Interviewer: The target is a resolvase/invertase-type recombinase catalytic domain-containing protein.

Target sequence: MDDEVITEQRPVAFPKVFGYLRYAAGGPARHAALVDCLAEYCRQHELTLCGVFTDRQAAMAVHSPAFVGLLDALELPDTYSAVVPALSHLGPKRLVPERMRQIAEKGTRLIVIRSTGMSAPPTRSGHAKPHHHPGGA

Starting minibinder: MIEVEVTAPVGSVVALFLVDDTVRQVDLEGDDTETVEVPEDAFDPERRYEYVLPDEGEVRRYPAEVREV

Co-folded model of the target and the binder:
Amino acid sequence: MDDEVITEQRPVAFPKVFGYLRYAAGGPARHAALVDCLAEYCRQHELTLCGVFTDRQAAMAVHSPAFVGLLDALELPDTYSAVVPALSHLGPKRLVPERMRQIAEKGTRLIVIRSTGMSAPPTRSGHAKPHHHPGGA
Amino acid sequence: MIEVEVTAPVGSVVALFLVDDTVRQVDLEGDDTETVEVPEDAFDPERRYEYVLPDEGEVRRYPAEVREV
Repeated sequence: MDDEVITEQRPVAFPKVFGYLRYAAGGPARHAALVDCLAEYCRQHELTLCGVFTDRQAAMAVHSPAFVGLLDALELPDTYSAVVPALSHLGPKRLVPERMRQIAEKGTRLIVIRSTGMSAPPTRSGHAKPHHHPGGA
Repeated sequence: MIEVEVTAPVGSVVALFLVDDTVRQVDLEGDDTETVEVPEDAFDPERRYEYVLPDEGEVRRYPAEVREV
């Protein structure tokens, strides 16, 4: 009697994650690009993106309505992780440590993507050419 | 896809928890009623939905009205 290896999984059962975004001054087009960034990352890493929370509030407190929603979603029994494009999406620097702590208290991970291949390369940041004239000025 | 109507005060947010373990954020920005489309068999009419107001740091949740239309 041969038993199948029980560790075999179908792709449809990928770990569940929730995205979190801070609404940027770049407006709807930048927000849509960030949502696409989260979705593409999850596709490439075999994660199921179960929702995206966007913080549109100018609140100065840890518990914005969007962050409260994220915390409630992370309490769902099978939630694996939160995912953000960069730590700056968890809020201003003074809020980030506490928000990270509360995410961890839910027993979930935090994935920080940083830049993805969807982002434009940083071609303009190194634009200035070094100026070398052997004759001197 | 079915339409679900969410009613809560302007400025509030509702996390719409669906039976397929997905969640939709609903922002009540311009009207106290927003309609969202969800998969036909994902809406749980027995779930209690809550709205959250922008706040000064305390978490406060209030009953929201959510119904299929």

Designer: All structures and binding outcomes here come from computation, not from measurement.

Interviewer: What does F17→A do to the binder?

Designer: The mutant ranks lower. F17, on the binder's second strand, lies against the target's D72, A73 and L76, while alanine keeps no consistent contact. Binder V59 picks up target S64, but that apparently cannot replace the surface the ring covers.

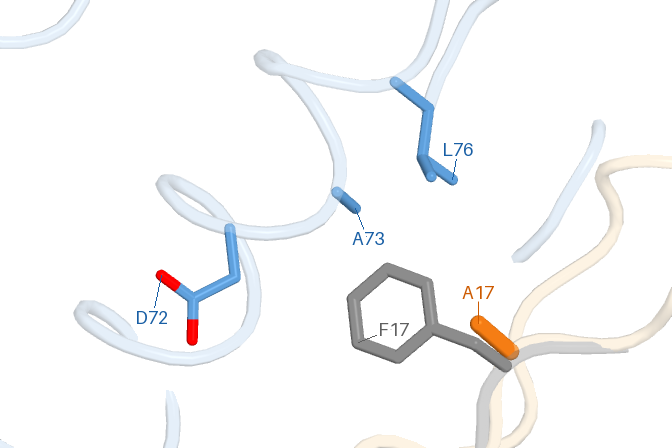
F17→A beside target D72, A73 and L76, with the old side chain in gray, the new one in orange and target residues in blue. Dashes in these pictures mark polar contacts in a single prediction; the description keeps to bonds found in a majority of the models.

Interviewer: What about Q25→I together with D27→N, on the third strand?

Designer: Predicted affinity decreases sharply, and the binder cannot be placed reliably. In the parent sequence, Q25 rests on target F53 and hydrogen-bonds to the backbone of target T54, while D27 forms a salt bridge with target R56. Isoleucine's side chain cannot hydrogen-bond and asparagine has no charge, so either substitution could contribute.

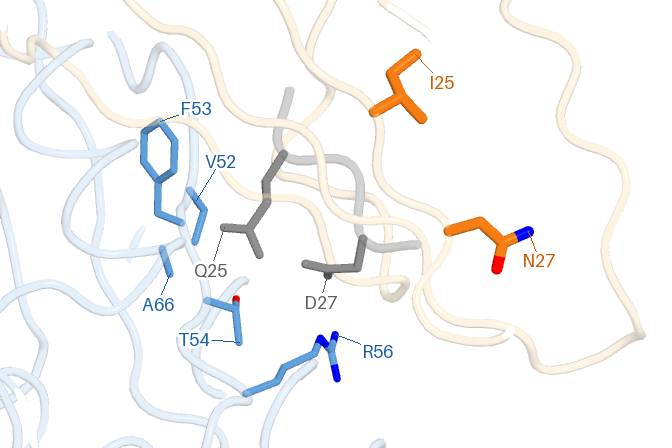
Q25→I and D27→N, overlaid on the parent's pose, near target F53, T54 and R56.

Interviewer: And Q25→R alone?

Designer: It ranks far lower, again without a trustworthy binding position. Arginine can donate hydrogen bonds, but it is longer than glutamine and would bring a positive charge near target R56. I infer that the site suits glutamine's size and neutral amide.

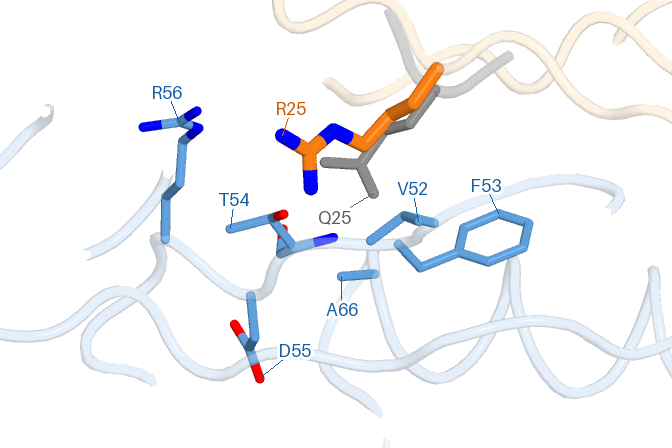
Q25→R, overlaid on the parent's pose, near target F53, T54 and R56.

Interviewer: How does V13→Y fare on the second strand?

Designer: The modelled interface deteriorates badly. V13 sits against P65 in a target helix, and with tyrosine no convincing complex emerges. The ring may be too large for the space valine fills.

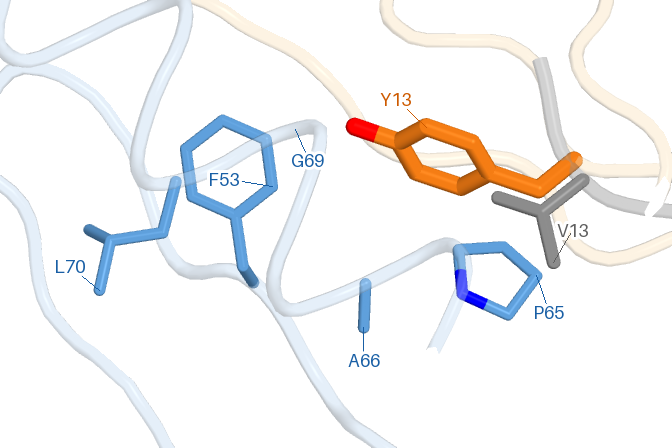
V13→Y near target F53, P65, A66 and G69.

Interviewer: What happens with R61→G on the sixth strand?

Designer: That is predicted to weaken binding greatly. R61 forms a salt bridge with target D72, and the mutant's placement is uncertain. Glycine removes the charge and may also loosen the strand.

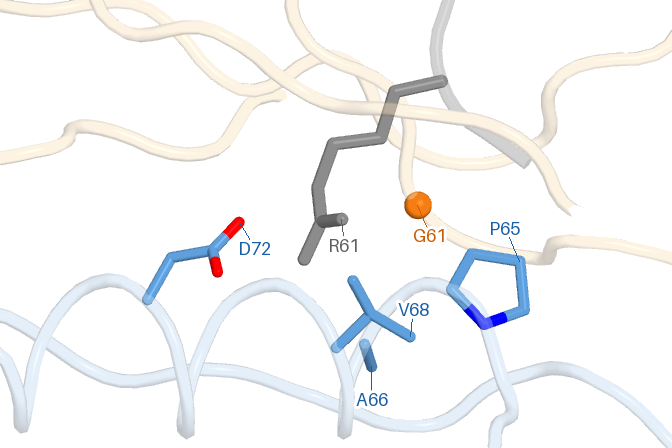
R61→G, overlaid on the parent's pose, near target V68 and D72.

Interviewer: And G11→L, back on the second strand?

Designer: The modelled interaction gets weaker. Glycine and leucine both only graze target Q57, so the contacts do not explain it.

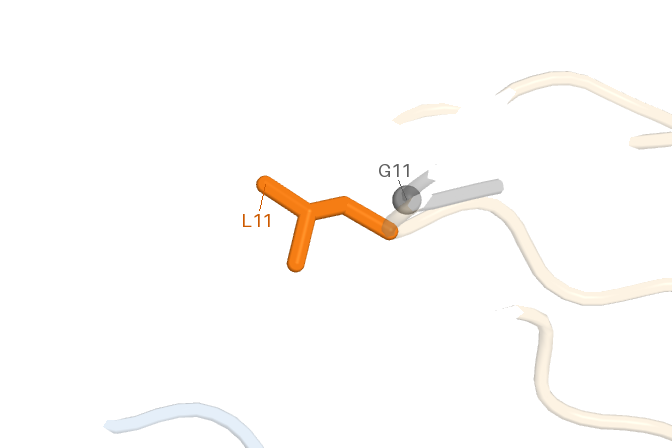
G11→L, with no target residue near enough to draw.

Interviewer: What comes of combining D21→G and P54→Y?

Designer: Predicted affinity increases, and this mutant becomes the parent sequence. On the third strand, D21 gives up its salt bridge with target K16, leaving glycine to brush target F18, C50 and L76. On the fifth, P54 touches target Q57 and P65, whereas tyrosine meets A61 and P65. Binder V59 also gains target S64. The ring may cover this patch better, but neither substitution can take the credit alone.

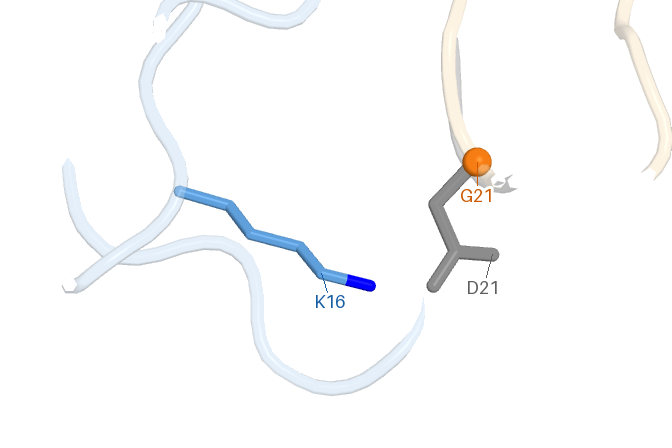
D21→G beside target K16.

Interviewer: From that parent, what does G21→M do?

Designer: It ranks lower. Methionine reaches target K16, F18, L76, D78 and T79, but the neighboring binder residue T22 loses target C50. The added bulk may shift the strand, offsetting the wider contact.

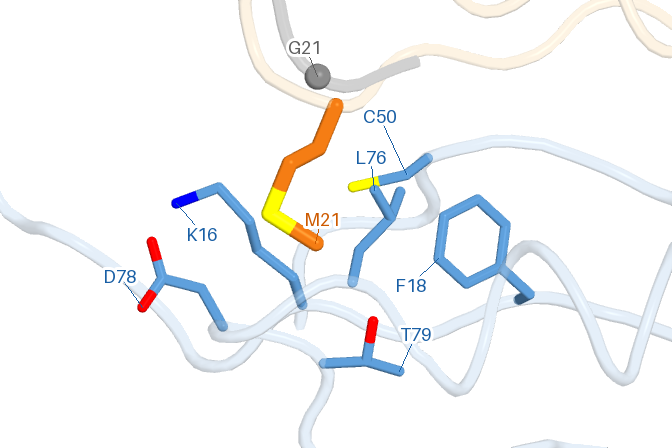
G21→M among target K16, F18, C50, L76, D78 and T79.

Interviewer: How about V59→F on the sixth strand?

Designer: The modelled interaction gets much weaker. Valine nestles against target H63, S64 and V68, while phenylalanine keeps H63 and V68 but loses S64. That modest change hardly explains the size of the drop, though a compact side chain probably fits better.

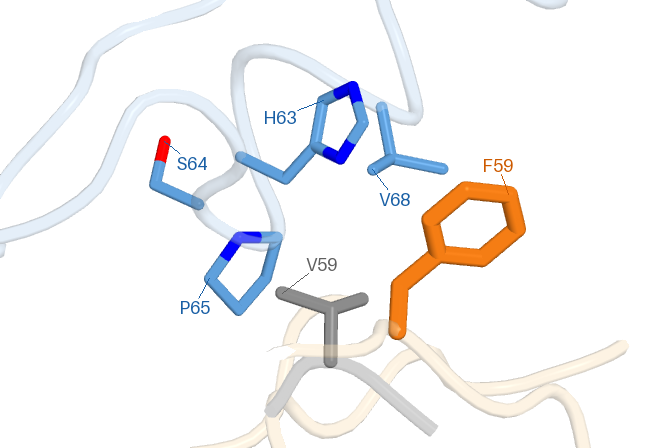
V59→F beside target H63, S64, P65 and V68.

Interviewer: What about V52→Y with Y54→D, both on the fifth strand?

Designer: The modelled interface deteriorates. Binder V52 lies against target P65 and V68, but its replacement only skims P65. Aspartate at 54 loses tyrosine's contacts with target A61 and P65. Binder Y51 now meets target P65, V68 and G69, suggesting that the binder sits differently. This pair alone cannot show which substitution is responsible.

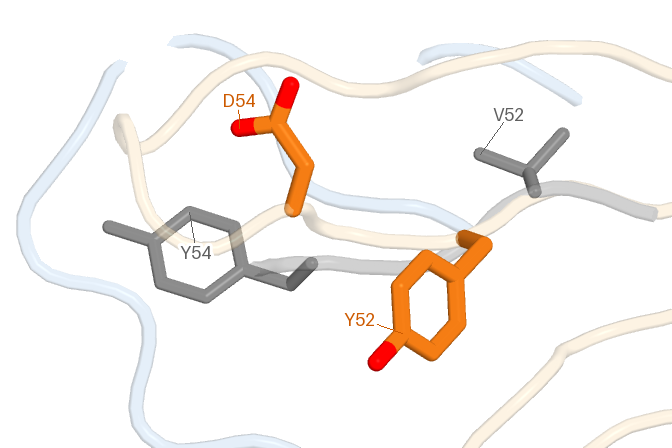
V52→Y and Y54→D, with the parent binder overlaid on the new pose and no target residue near enough to draw.

Interviewer: What does D27→F do?

Designer: Predicted affinity is essentially unchanged, so the parent sequence keeps D27. The salt bridge with target R56 gives way to a ring lying against target T54 and R56, and binder V52 loses target V68. The new packing seems to roughly balance the losses, so a charge here looks dispensable.

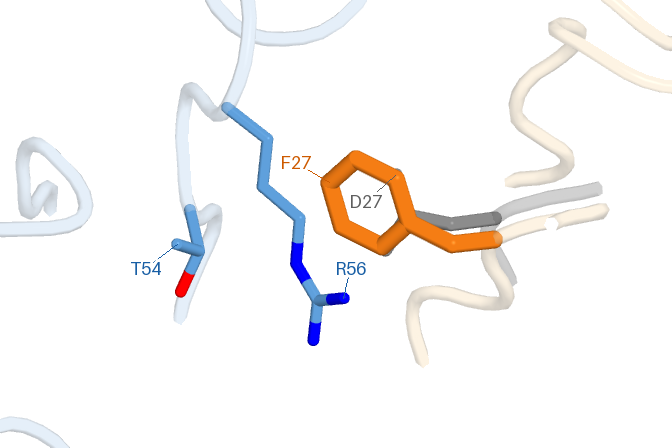
D27→F beside target T54 and R56.

Interviewer: And F17→N with V23→Y?

Designer: The mutant ranks far lower and has no dependable placement. In the parent sequence, F17 covers target D72, A73 and L76, while V23 on the third strand touches target F18 and F53 and makes a backbone hydrogen bond with C50. Asparagine offers less nonpolar surface and tyrosine could crowd the strand pairing, but their effects cannot be separated.

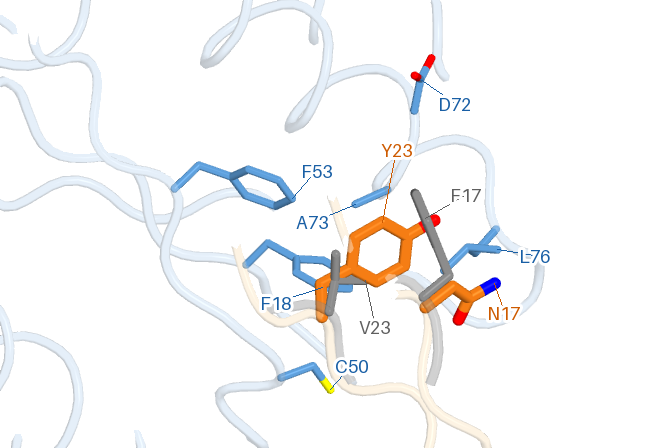
F17→N and V23→Y near target F18, C50, F53, D72, A73 and L76.

Interviewer: What about F17→D by itself?

Designer: Predicted affinity decreases steeply. Aspartate keeps only target L76, losing D72 and A73, although binder A15 gains target F53. As with alanine, the ring's coverage is gone, and a negative charge near target D72 probably adds repulsion.

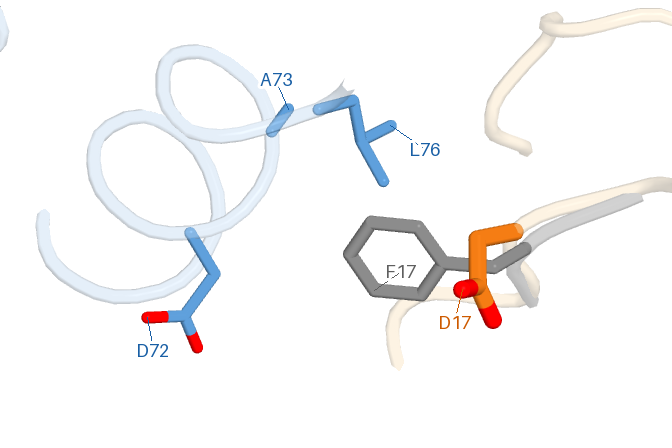
F17→D beside target D72, A73 and L76.

Interviewer: How do G21→S and V23→I fare together?

Designer: They are predicted to weaken binding considerably. Serine trades glycine's light contacts for target K16. Isoleucine retains valine's contacts and backbone hydrogen bond and adds target A73, which binder F17 loses. Binder D20 also gains a backbone hydrogen bond to target K16, and Y54 reaches target Q57. Isoleucine may be displacing F17, but serine could equally be at fault.

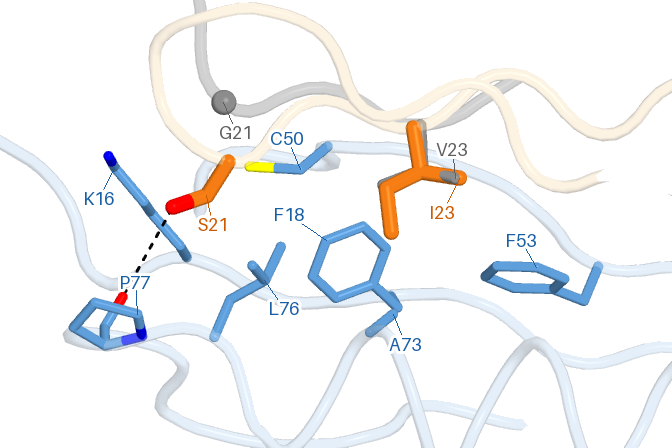
G21→S and V23→I near target K16, F18, C50, F53, A73 and L76.

Interviewer: What happens with V13→A and R61→Y?

Designer: The modelled interface deteriorates markedly. Alanine scarcely reaches target P65, where valine makes firm contact. Tyrosine lies against target V68 and D72 and hydrogen-bonds to D72, but the salt bridge is gone. Either loss could account for the result.

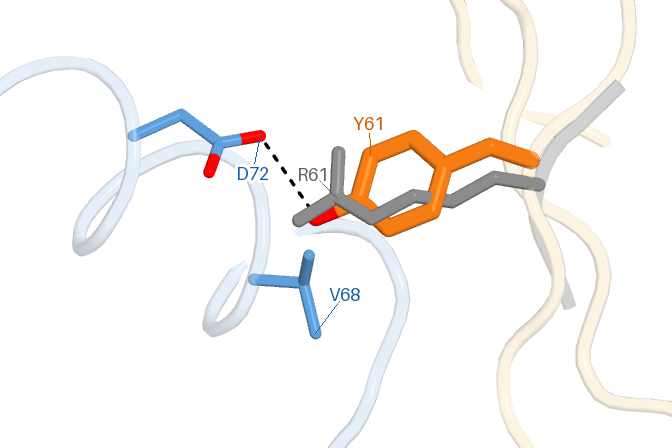
R61→Y beside target V68 and D72.

Interviewer: And V52→Y alone?

Designer: The modelled interaction gets stronger, and the substitution is kept. Tyrosine retains valine's contacts with target P65 and V68, extends along the helix to G69 and D72, and hydrogen-bonds to D72. Binder V59 also gains target P65. The ring appears to suit this helix face, with its hydroxyl reaching the acid. Since the same substitution ranks lower when paired with Y54→D, the aspartate is the likely problem in that pair.

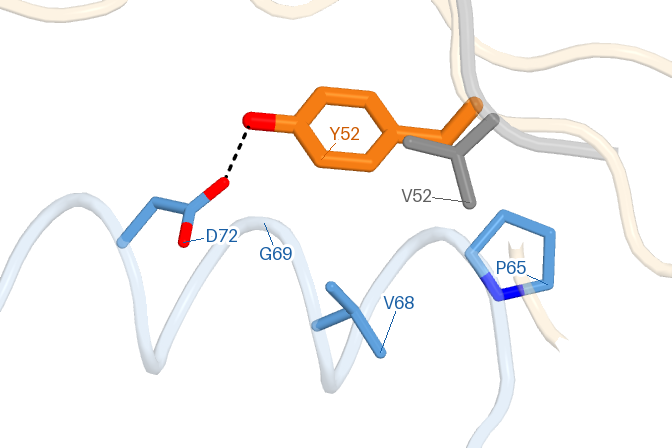
V52→Y beside target P65, V68, G69 and D72.

Interviewer: Which design comes out best overall?

Designer: The one carrying D21→G, P54→Y and V52→Y. It ranks far higher than the start, and its interface is predicted with confidence.

Final sequence: MIEVEVTAPVGSVVALFLVDGTVRQVDLEGDDTETVEVPEDAFDPERRYEYYLYDEGEVRRYPAEVREV

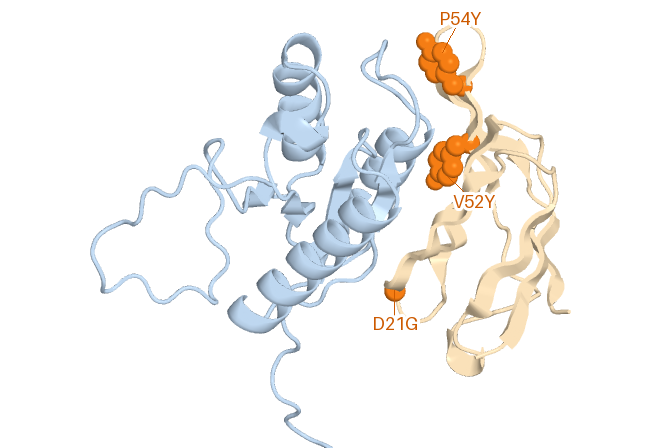
The final complex, with the target in pale blue, the binder in pale orange and side chains that differ from the start as orange spheres.

Interviewer: So what does this target want from a binder?

Designer: The predictions favor covering two neighboring surfaces. Along the target's helix from P65 to A73 and the loops beside it, they favor aromatic rings at binder positions 17, 52 and 54, compact valines at 13 and 59, and arginine at 61. Binder Y52 and R61 both engage target D72.

Along the target's stretch from C50 to R56, they favor keeping T22, V23 with its backbone hydrogen bond, and Q25 with its amide. Binder D27 and the loop residue E29 form salt bridges with target R56, though phenylalanine does about as well at 27. Glycine is preferred to leucine at 11 and to methionine at 21.

They argue against large rings at 13 or 59, small or acidic residues at 17, arginine at 25, glycine at 61 and probably aspartate at 54. Added contacts seem to help most when the neighboring residues keep theirs.